# Fitting a nanobody to alkylmercury lyase

A lone histidine sits on a helix of our target, alkylmercury lyase from Mycobacteriaceae, beside small hydrophobic side chains and the edge of a strand. Every structure and binding effect we discuss is computed, and nothing has been measured.

Target: MRVEILSSSDCPNAAAAHELLVDCLAVLGIDTAIVERVGPFPSPSVLIDGTDVMCPDQPPTGDFCRLDLPTRELIFAALRRAVAAES

Starting nanobody: QVQLQESGGGLVQAGDSLRLSCAASGRDADLPYMGWFRQAPGKEREFVAGISLYTGLLHYADFVKGRFTISRDNVKNTVYLQMNSLKPEDTAVYYCAAVRIVRTGGQIKLRRYWGQGTQVTVSS

Predicted starting complex, target first:
């Protein structure tokens, strides 16, 4: 699976999303590197296999700070689906 | 290098409780993520419970159903698994796991460490 976090500089929620993602991977025993991408993205965006966990039907386009964060439950659900798809 | 020492396993009867302990020691033993996995004979190792030691985030496998509780002792780099209402199906070797974070070149990698395991046997 491919795990990514997209961010723009100076967005207030990026660090919190990073901590949640790392925590979820650690707890689930997933040995995948997190690819960090900084640029003109909606920030923060957590992508599992190219899919934004908060907006799975939409590509992560735009350059703005998000006011909302993915929940732990959304990240777990996305990671568990990605693990199951690889079997 | 990190060493994980499990203790507290044993033979018990169905309905009994056990408490497992895992202590982390060695160089770089400041590990923000720890958890428990188990492996029954002929089965794959499966996740049981996990805790972030600096955020307090907890997670349990569905089969736990409130019977097990993970907790921590921040002073000793130790986590505990309190196992209540044990069933014969819980018979397995229980492994402690810990995760260290390494940042390299625009990537974050997780390095995982395993204990030797402690046997839990639940007779009917």
């Amino acid at each position: 699976m491919r795990v990514e976090i997209l961010s723009s500089s100076d967005c207030p929620n990026a660090a919190a999303a990073h901590e949640l993602l790392v925590d979820c991977l650690a707890v689930l025993g997933i040995d995948t590197a997190i690819v960090e991408r900084v640029g003109p993205f909606p920030s923060p965006s957590v992508l599992i296999d190219g899919t934004d966990v908060m907006c799975p039907d939409q590509p992560p386009t735009g350059d703005f700070c998000r006011l909302d964060l993915p929940t732990r439950e959304l990240i777990f659900a996305a990671l568990r689906r990605a693990v199951a798809a690889e079997s | 290098q990190v060493q994980l020492q499990e203790s507290g396993g044993g033979l018990v009867q169905a309905g009994d409780s056990l408490r497992l302990s895992c202590a982390a020691s060695g160089r770089d033993a400041d590990l923000p993520y720890m958890g428990w996995f188990r492996q029954a004979p002929g089965k794959e190792r499966e996740f049981v419970a996990g805790i972030s030691l600096y955020t307090g985030l907890l997670h349990y496998a569905d089969f736990v159903k409130g019977r097990f509780t993970i907790s921590r002792d921040n002073v000793k780099n130790t986590v505990y698994l309190q196992m209540n209402s044990l069933k014969p199906e819980d018979t397995a070797v229980y492994y402690c796991a810990a995760v260290r974070i390494v940042r390299t070149g625009g990537q974050i990698k997780l390095r995982r460490y395993w204990g030797q395991g402690t046997q839990v046997t639940v007779s009917s």

Numbering runs sequentially along each chain, without an antibody scheme. The nanobody's CDR1 rests on the helix, CDR2 reaches target Arg72, and CDR3 meets the histidine, target His18, while pairing with the strand at target Ile34 and Glu36. Residues belong to the binder unless assigned to the target. The best design so far is the current lead.

## Leu57Val, Ile101Met and Gly106Leu

Do these mutations reduce affinity for the target? Yes, predicted affinity falls. Originally Leu57 touches target Arg72, Ile101 touches target Val22, and Gly106 pairs backbones with target Glu36. The mutant cannot be placed reliably, so we cannot say which contact suffers.

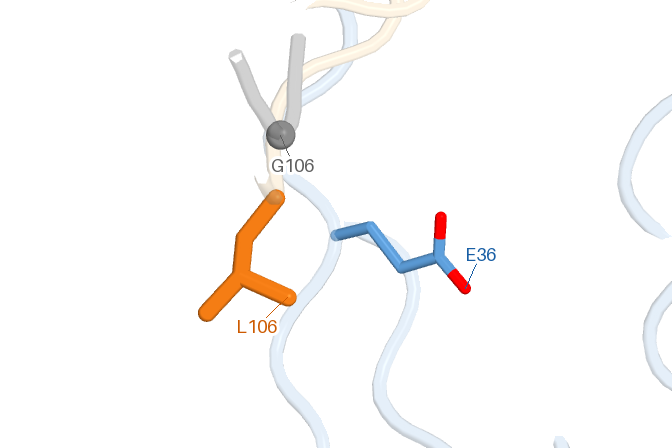
Gly106Leu beside target Glu36, with the old side chain gray, the new one orange and the target blue. These views use one predicted model apiece and draw its polar contacts as dashes; the text goes by what most predictions agree on, which may be fewer bonds.

## Leu110Val

Is binding stronger or weaker with Leu110Val? Weaker, by prediction. In CDR3, Leu110 rests against target Leu25 and Ala26. The shorter valine may fail to reach them, although its placement is uncertain.

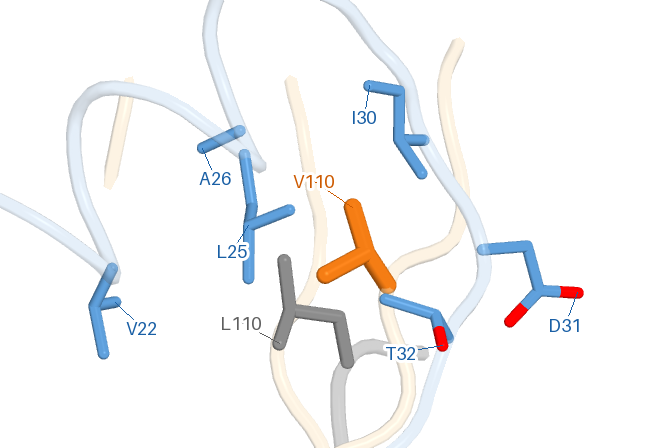
Leu110Val near target Val22, Leu25 and Ala26.

## Tyr33Leu, Ile101Val and Leu110Ser

Does this mutant gain or lose affinity against the current lead? It is predicted to lose. Together the original side chains cover target Val22, Asp23, Leu25 and Ala26. Shrinking all three plausibly uncovers that helix face, but no dependable structure emerges to show it.

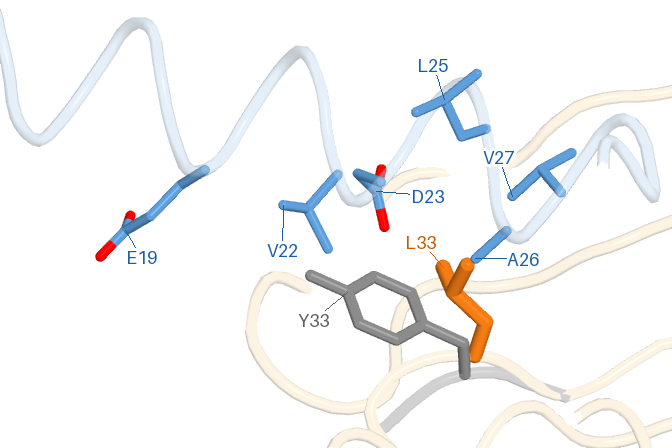
Tyr33Leu, overlaid on the earlier design's pose, near target Val22, Asp23 and Ala26.

## Leu57Ile, Leu58Thr and Gln107Glu

Is this combination an improvement? No, it is a predicted step backward, and we keep the starting design. There, Leu57 and the Leu58 backbone engage target Arg72, while Gln107 touches target Ala33. With the mutant's position unresolved, contacts cannot explain the loss.

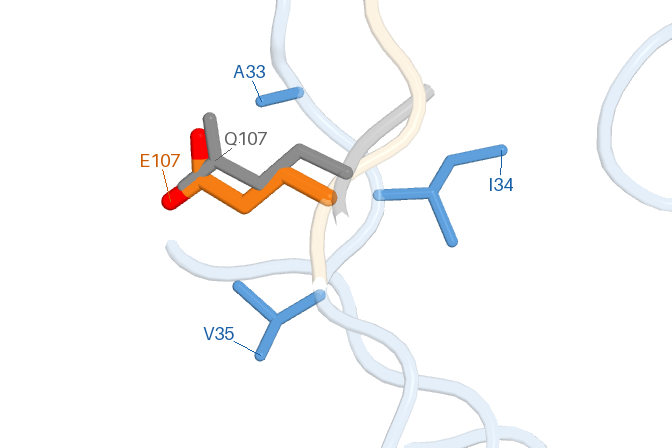
Gln107Glu alongside target Ala33, Ile34 and Val35.

## Tyr33Phe, Thr55Ser and Ile108Tyr

Is there any binding penalty here? None; the prediction is a large bonus, and all three mutations enter the current lead.

Tyr108 keeps isoleucine's packing against target His18, Ile34 and Glu36, and its backbone bond to target Ile34, while adding a hydrogen bond to the histidine. Phe33, lacking the hydroxyl, trades target Val22 for Val27, and Ser55 stays peripheral. Elsewhere, Pro32 replaces Ile101 against target Val22, and His59 bonds to target Asp23. A ring with a polar tip plausibly suits the space between helix and strand, but no single mutation can claim the gain.

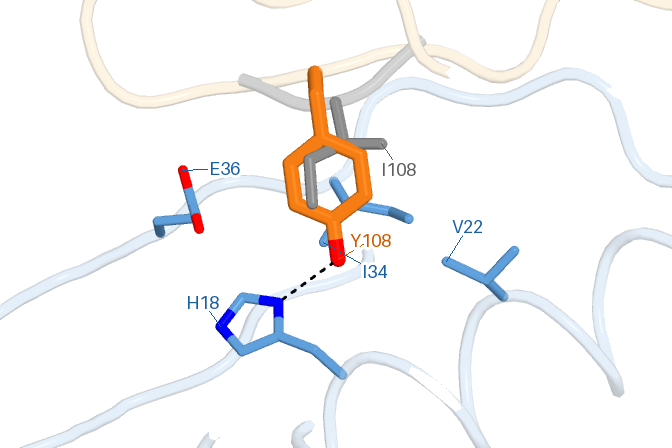
Ile108Tyr among target His18, Val22, Ile34 and Glu36.

## Tyr108Ile and Leu110His

Does this pair enhance affinity over the current lead? No, computed affinity is diminished. Restoring isoleucine removes the hydrogen bond to target His18. His110 still meets target Val22 and Leu25 but loses Ala26, and its polar ring may suit that greasy patch poorly. Either change could be responsible.

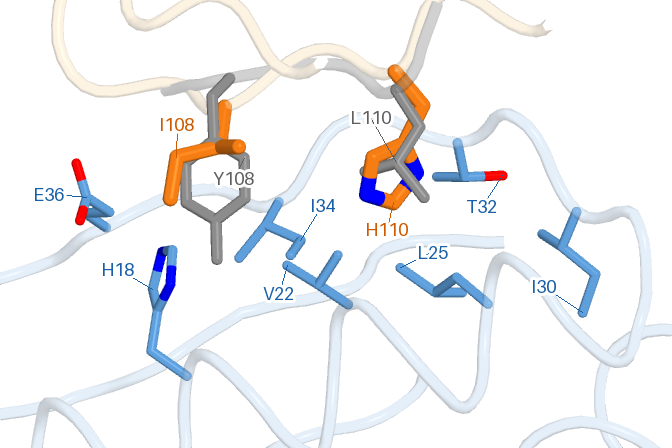
Tyr108Ile and Leu110His near target His18, Val22, Leu25 and Ile34.

## Gln107Glu, Lys109Gln and Arg112Thr

Do these CDR3 mutations reduce affinity? No, predicted affinity seems steady, and the current lead stays. Thr112 exchanges arginine's hydrogen bond to the backbone of target Ala26 for bonding to target Asp31. Gln109 bonds to the backbone of target Thr32, and Glu107 leans on target Val35. Lost bonds to target His18 and Arg72 may offset these gains.

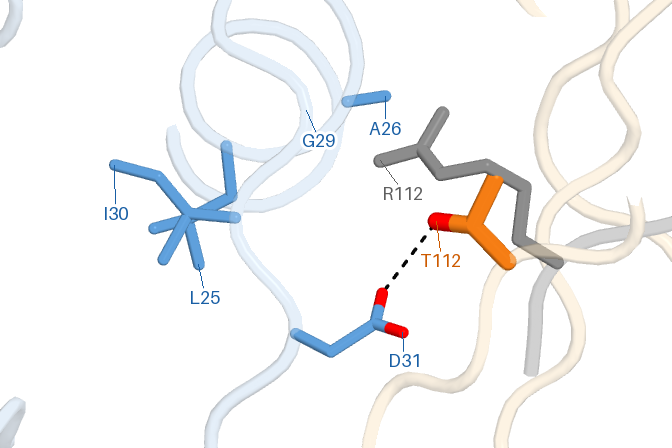
Arg112Thr near target Ala26, Gly29 and Asp31.

## Arg112Tyr

Which word fits binding with Arg112Tyr, stronger or weaker? Neither; it is modelled as about equal and is not kept. Tyrosine gives up the bond to target Ala26 but bonds to the backbones of target Leu25 and Ile30 and lies along the loop. A positive charge appears dispensable here.

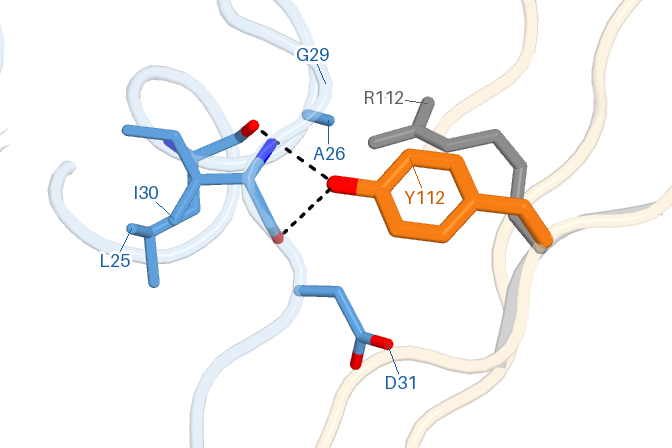
Arg112Tyr beside target Leu25, Ala26, Gly29 and Ile30.

## Leu110Tyr and Arg112Thr

Is affinity gained or lost with this pair? Lost, by a large predicted margin. In the current lead, Leu110 nestles against target Val22, Leu25 and Ala26, whereas the mutant finds no reliable fit. Since Thr112 was tolerated in another combination, suspicion falls on the bulky ring at 110.

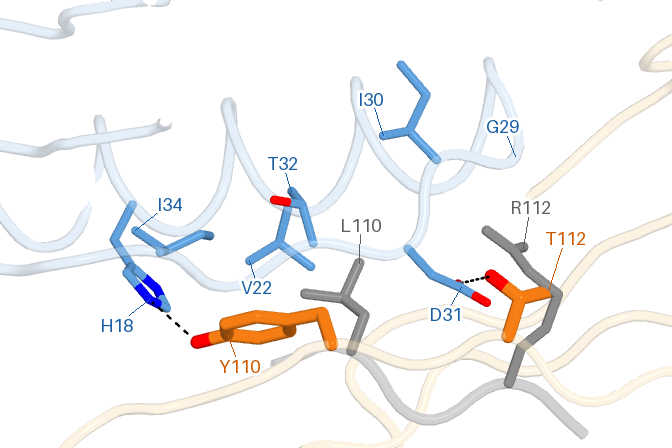
Leu110Tyr and Arg112Thr near target Val22, Asp31 and Ile34.

## Val99Leu

Does Val99Leu improve on the current lead? No, predicted binding slips. At the base of CDR3, valine only grazes target Ala26. Leucine presses against it, but the Leu58 backbone loses its bond to target Arg72. Perhaps the extra bulk shifts the binder, buying one contact at another's expense.

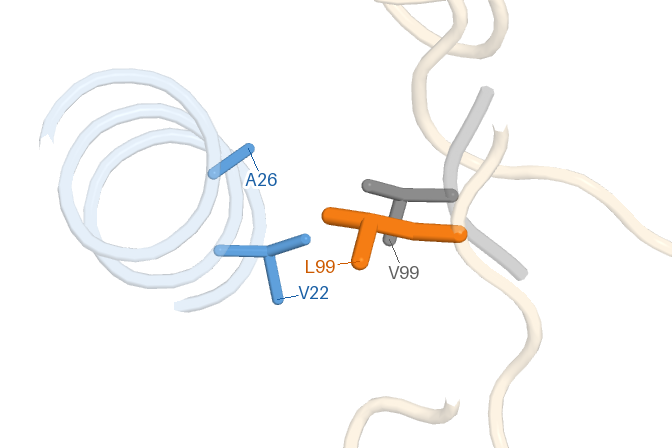
Val99Leu facing target Val22 and Ala26.

## Gly106Asn and Arg112Thr

Any binding penalty from these two? None; they bring a predicted bonus and both join the current lead. Asn106 retains backbone pairing with target Glu36 and adds a hydrogen bond to that backbone. Thr112 again leaves target Ala26 to grip target Asp31 through backbone and side chain. Meanwhile Tyr108 switches its side-chain bond from target His18 to Glu36. Small polar groups may fasten both ends of this CDR3 stretch, though neither mutation is tested alone.

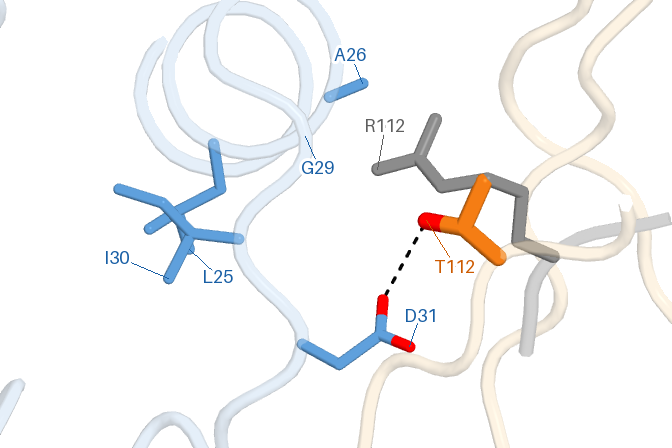
Arg112Thr with target Ala26, Ile30 and Asp31.

## Tyr108Asn and Leu110Tyr

Does this mutant show enhanced affinity? No, predicted affinity is greatly diminished. Asn108 preserves hydrogen bonds to target Ile34 and Glu36 but loses the ring's packing against target His18 and Glu36. Tyr110 bonds to target His18 and abandons target Leu25. The hydrogen bonds apparently cannot make up for the lost packing.

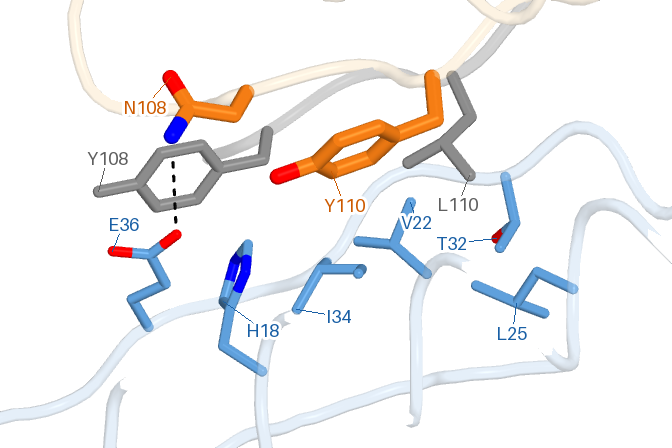
Tyr108Asn and Leu110Tyr among target His18, Leu25, Ile34 and Glu36.

## Gln107Ile

Does Gln107Ile reduce affinity? No, computed affinity rises, and this mutant becomes the current lead. Glutamine rests on target Val35, whereas isoleucine merely brushes target Ala33, Ile34 and Val35, so contacts do not explain the gain. One possibility is that a beta-branched residue favors the extended backbone needed for strand pairing.

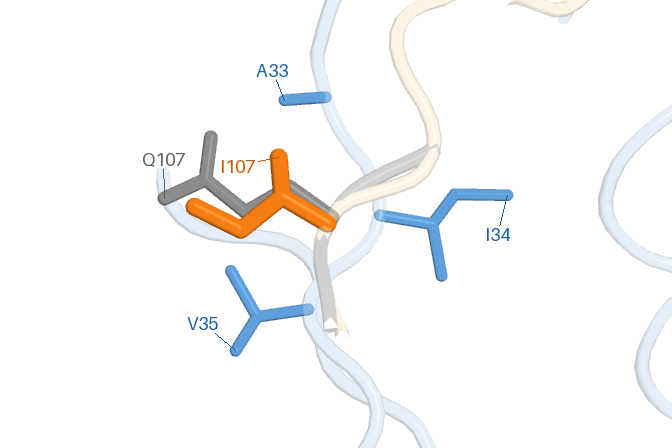
Gln107Ile opposite target Ala33, Ile34 and Val35.

## Phe33Ile, Ser52Gly and Arg111Trp

Stronger or weaker binding for this trio? Far weaker, in the prediction. Ile33 touches target Val22 instead of Val27, and Pro32 loses its contact with target Val22. Glycine removes the hydroxyl through which CDR2's Ser52 bonds to target Asp23. Position 111 only skims target Asp31 either way, making the other changes likelier causes.

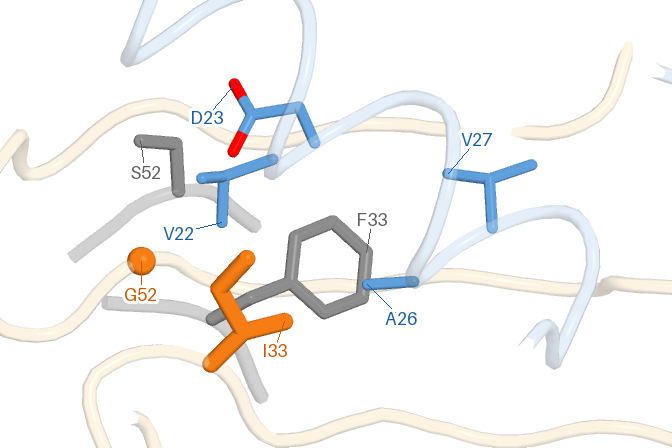
Phe33Ile and Ser52Gly near target Val22, Asp23, Ala26 and Val27.

## Arg103His, Ile107Tyr and Arg111Asn

Does this CDR3 mutant gain or lose affinity? It is predicted to lose heavily. His103 drops arginine's faint contact with target Glu36, Tyr107 settles onto target Ala33 and Val35, and position 111 remains marginal. These contacts explain little. Removing two arginines near an acidic surface may weaken longer-range attraction.

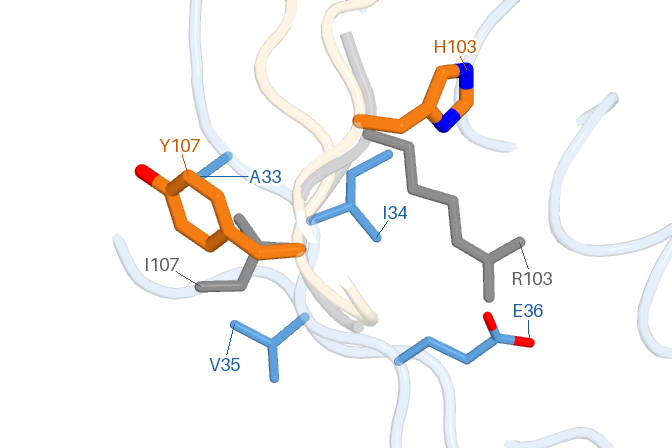
Ile107Tyr and Arg103His near target Ala33, Val35 and Glu36.

## Tyr108Phe and Leu110Arg

Is this pair an improvement for binding? No, it is a large computed step backward. Phe108 keeps the ring packing but lacks the hydroxyl that bonds to target Glu36. Arg110 bonds to the backbones of target Val22 and Ile30, yet loses backbone pairing with target Thr32 and brings charge into a hydrophobic patch. Those costs presumably outweigh a new salt bridge from Arg103 to target Glu36.

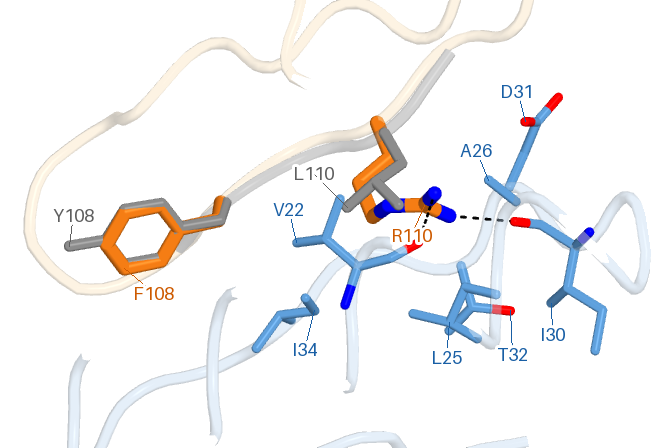
Leu110Arg and Tyr108Phe with target Val22, Leu25, Ile30 and Ile34.

## Phe33Leu, Ser52Glu and Ile107Met

Do these mutations carry a binding penalty? Yes, a large predicted one, and the mutant's placement is uncertain. Leucine removes the ring lying over target Asp23, Ala26 and Val27. Glutamate may repel target Asp23, serine's former partner, and methionine gives up beta branching beside the strand. We cannot separate these effects.

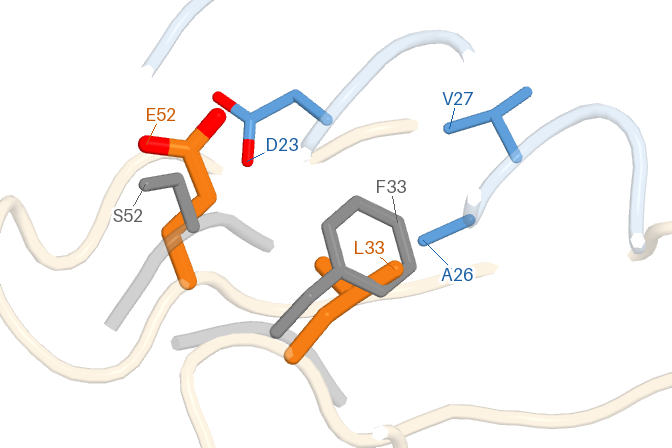
Phe33Leu and Ser52Glu near target Asp23, Ala26 and Val27.

## What does this target want?

The best design is the Gln107Ile mutant, which also carries Tyr33Phe, Thr55Ser, Gly106Asn, Ile108Tyr and Arg112Thr. It is predicted to bind far better than the start, with a confidently modelled interface.

Final nanobody: QVQLQESGGGLVQAGDSLRLSCAASGRDADLPFMGWFRQAPGKEREFVAGISLYSGLLHYADFVKGRFTISRDNVKNTVYLQMNSLKPEDTAVYYCAAVRIVRTGNIYKLRTYWGQGTQVTVSS

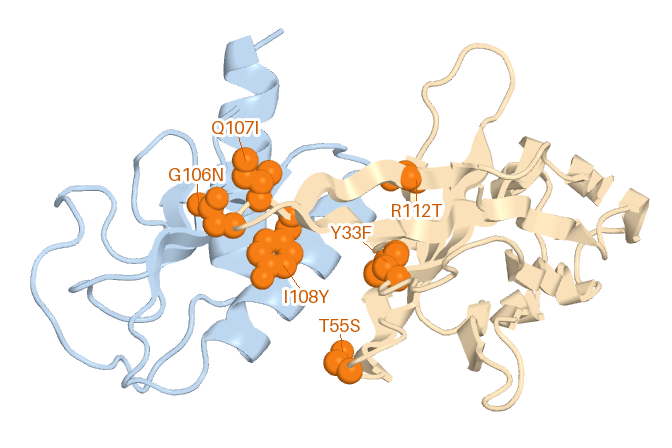
The final complex, with the target pale blue, the binder pale orange and side chains that differ from the start as orange spheres.

The predictions favor a CDR3 whose backbone at 106, 108 and 110 pairs with target Glu36, Ile34 and Thr32. Along it, they favor tyrosine at 108, offering a ring to target His18 and a hydroxyl to target Glu36, and leucine at 110 against target Val22, Leu25 and Ile34. Small polar residues suit the ends, with asparagine at 106 and threonine at 112 beside target Asp31. Isoleucine at 107 is the only gain isolated by a single mutation.

On the helix, the predictions favor an aromatic ring at 33, with Ser52 and His59 hydrogen-bonding to target Asp23. They disfavor shortening Leu110 to valine or enlarging Val99 to leucine. From combined mutants, and so less certainly, they also disfavor polar, charged or aromatic residues at 110, aliphatic residues at 33, replacing Ser52 or Tyr108, and removing the arginines at 103 and 111.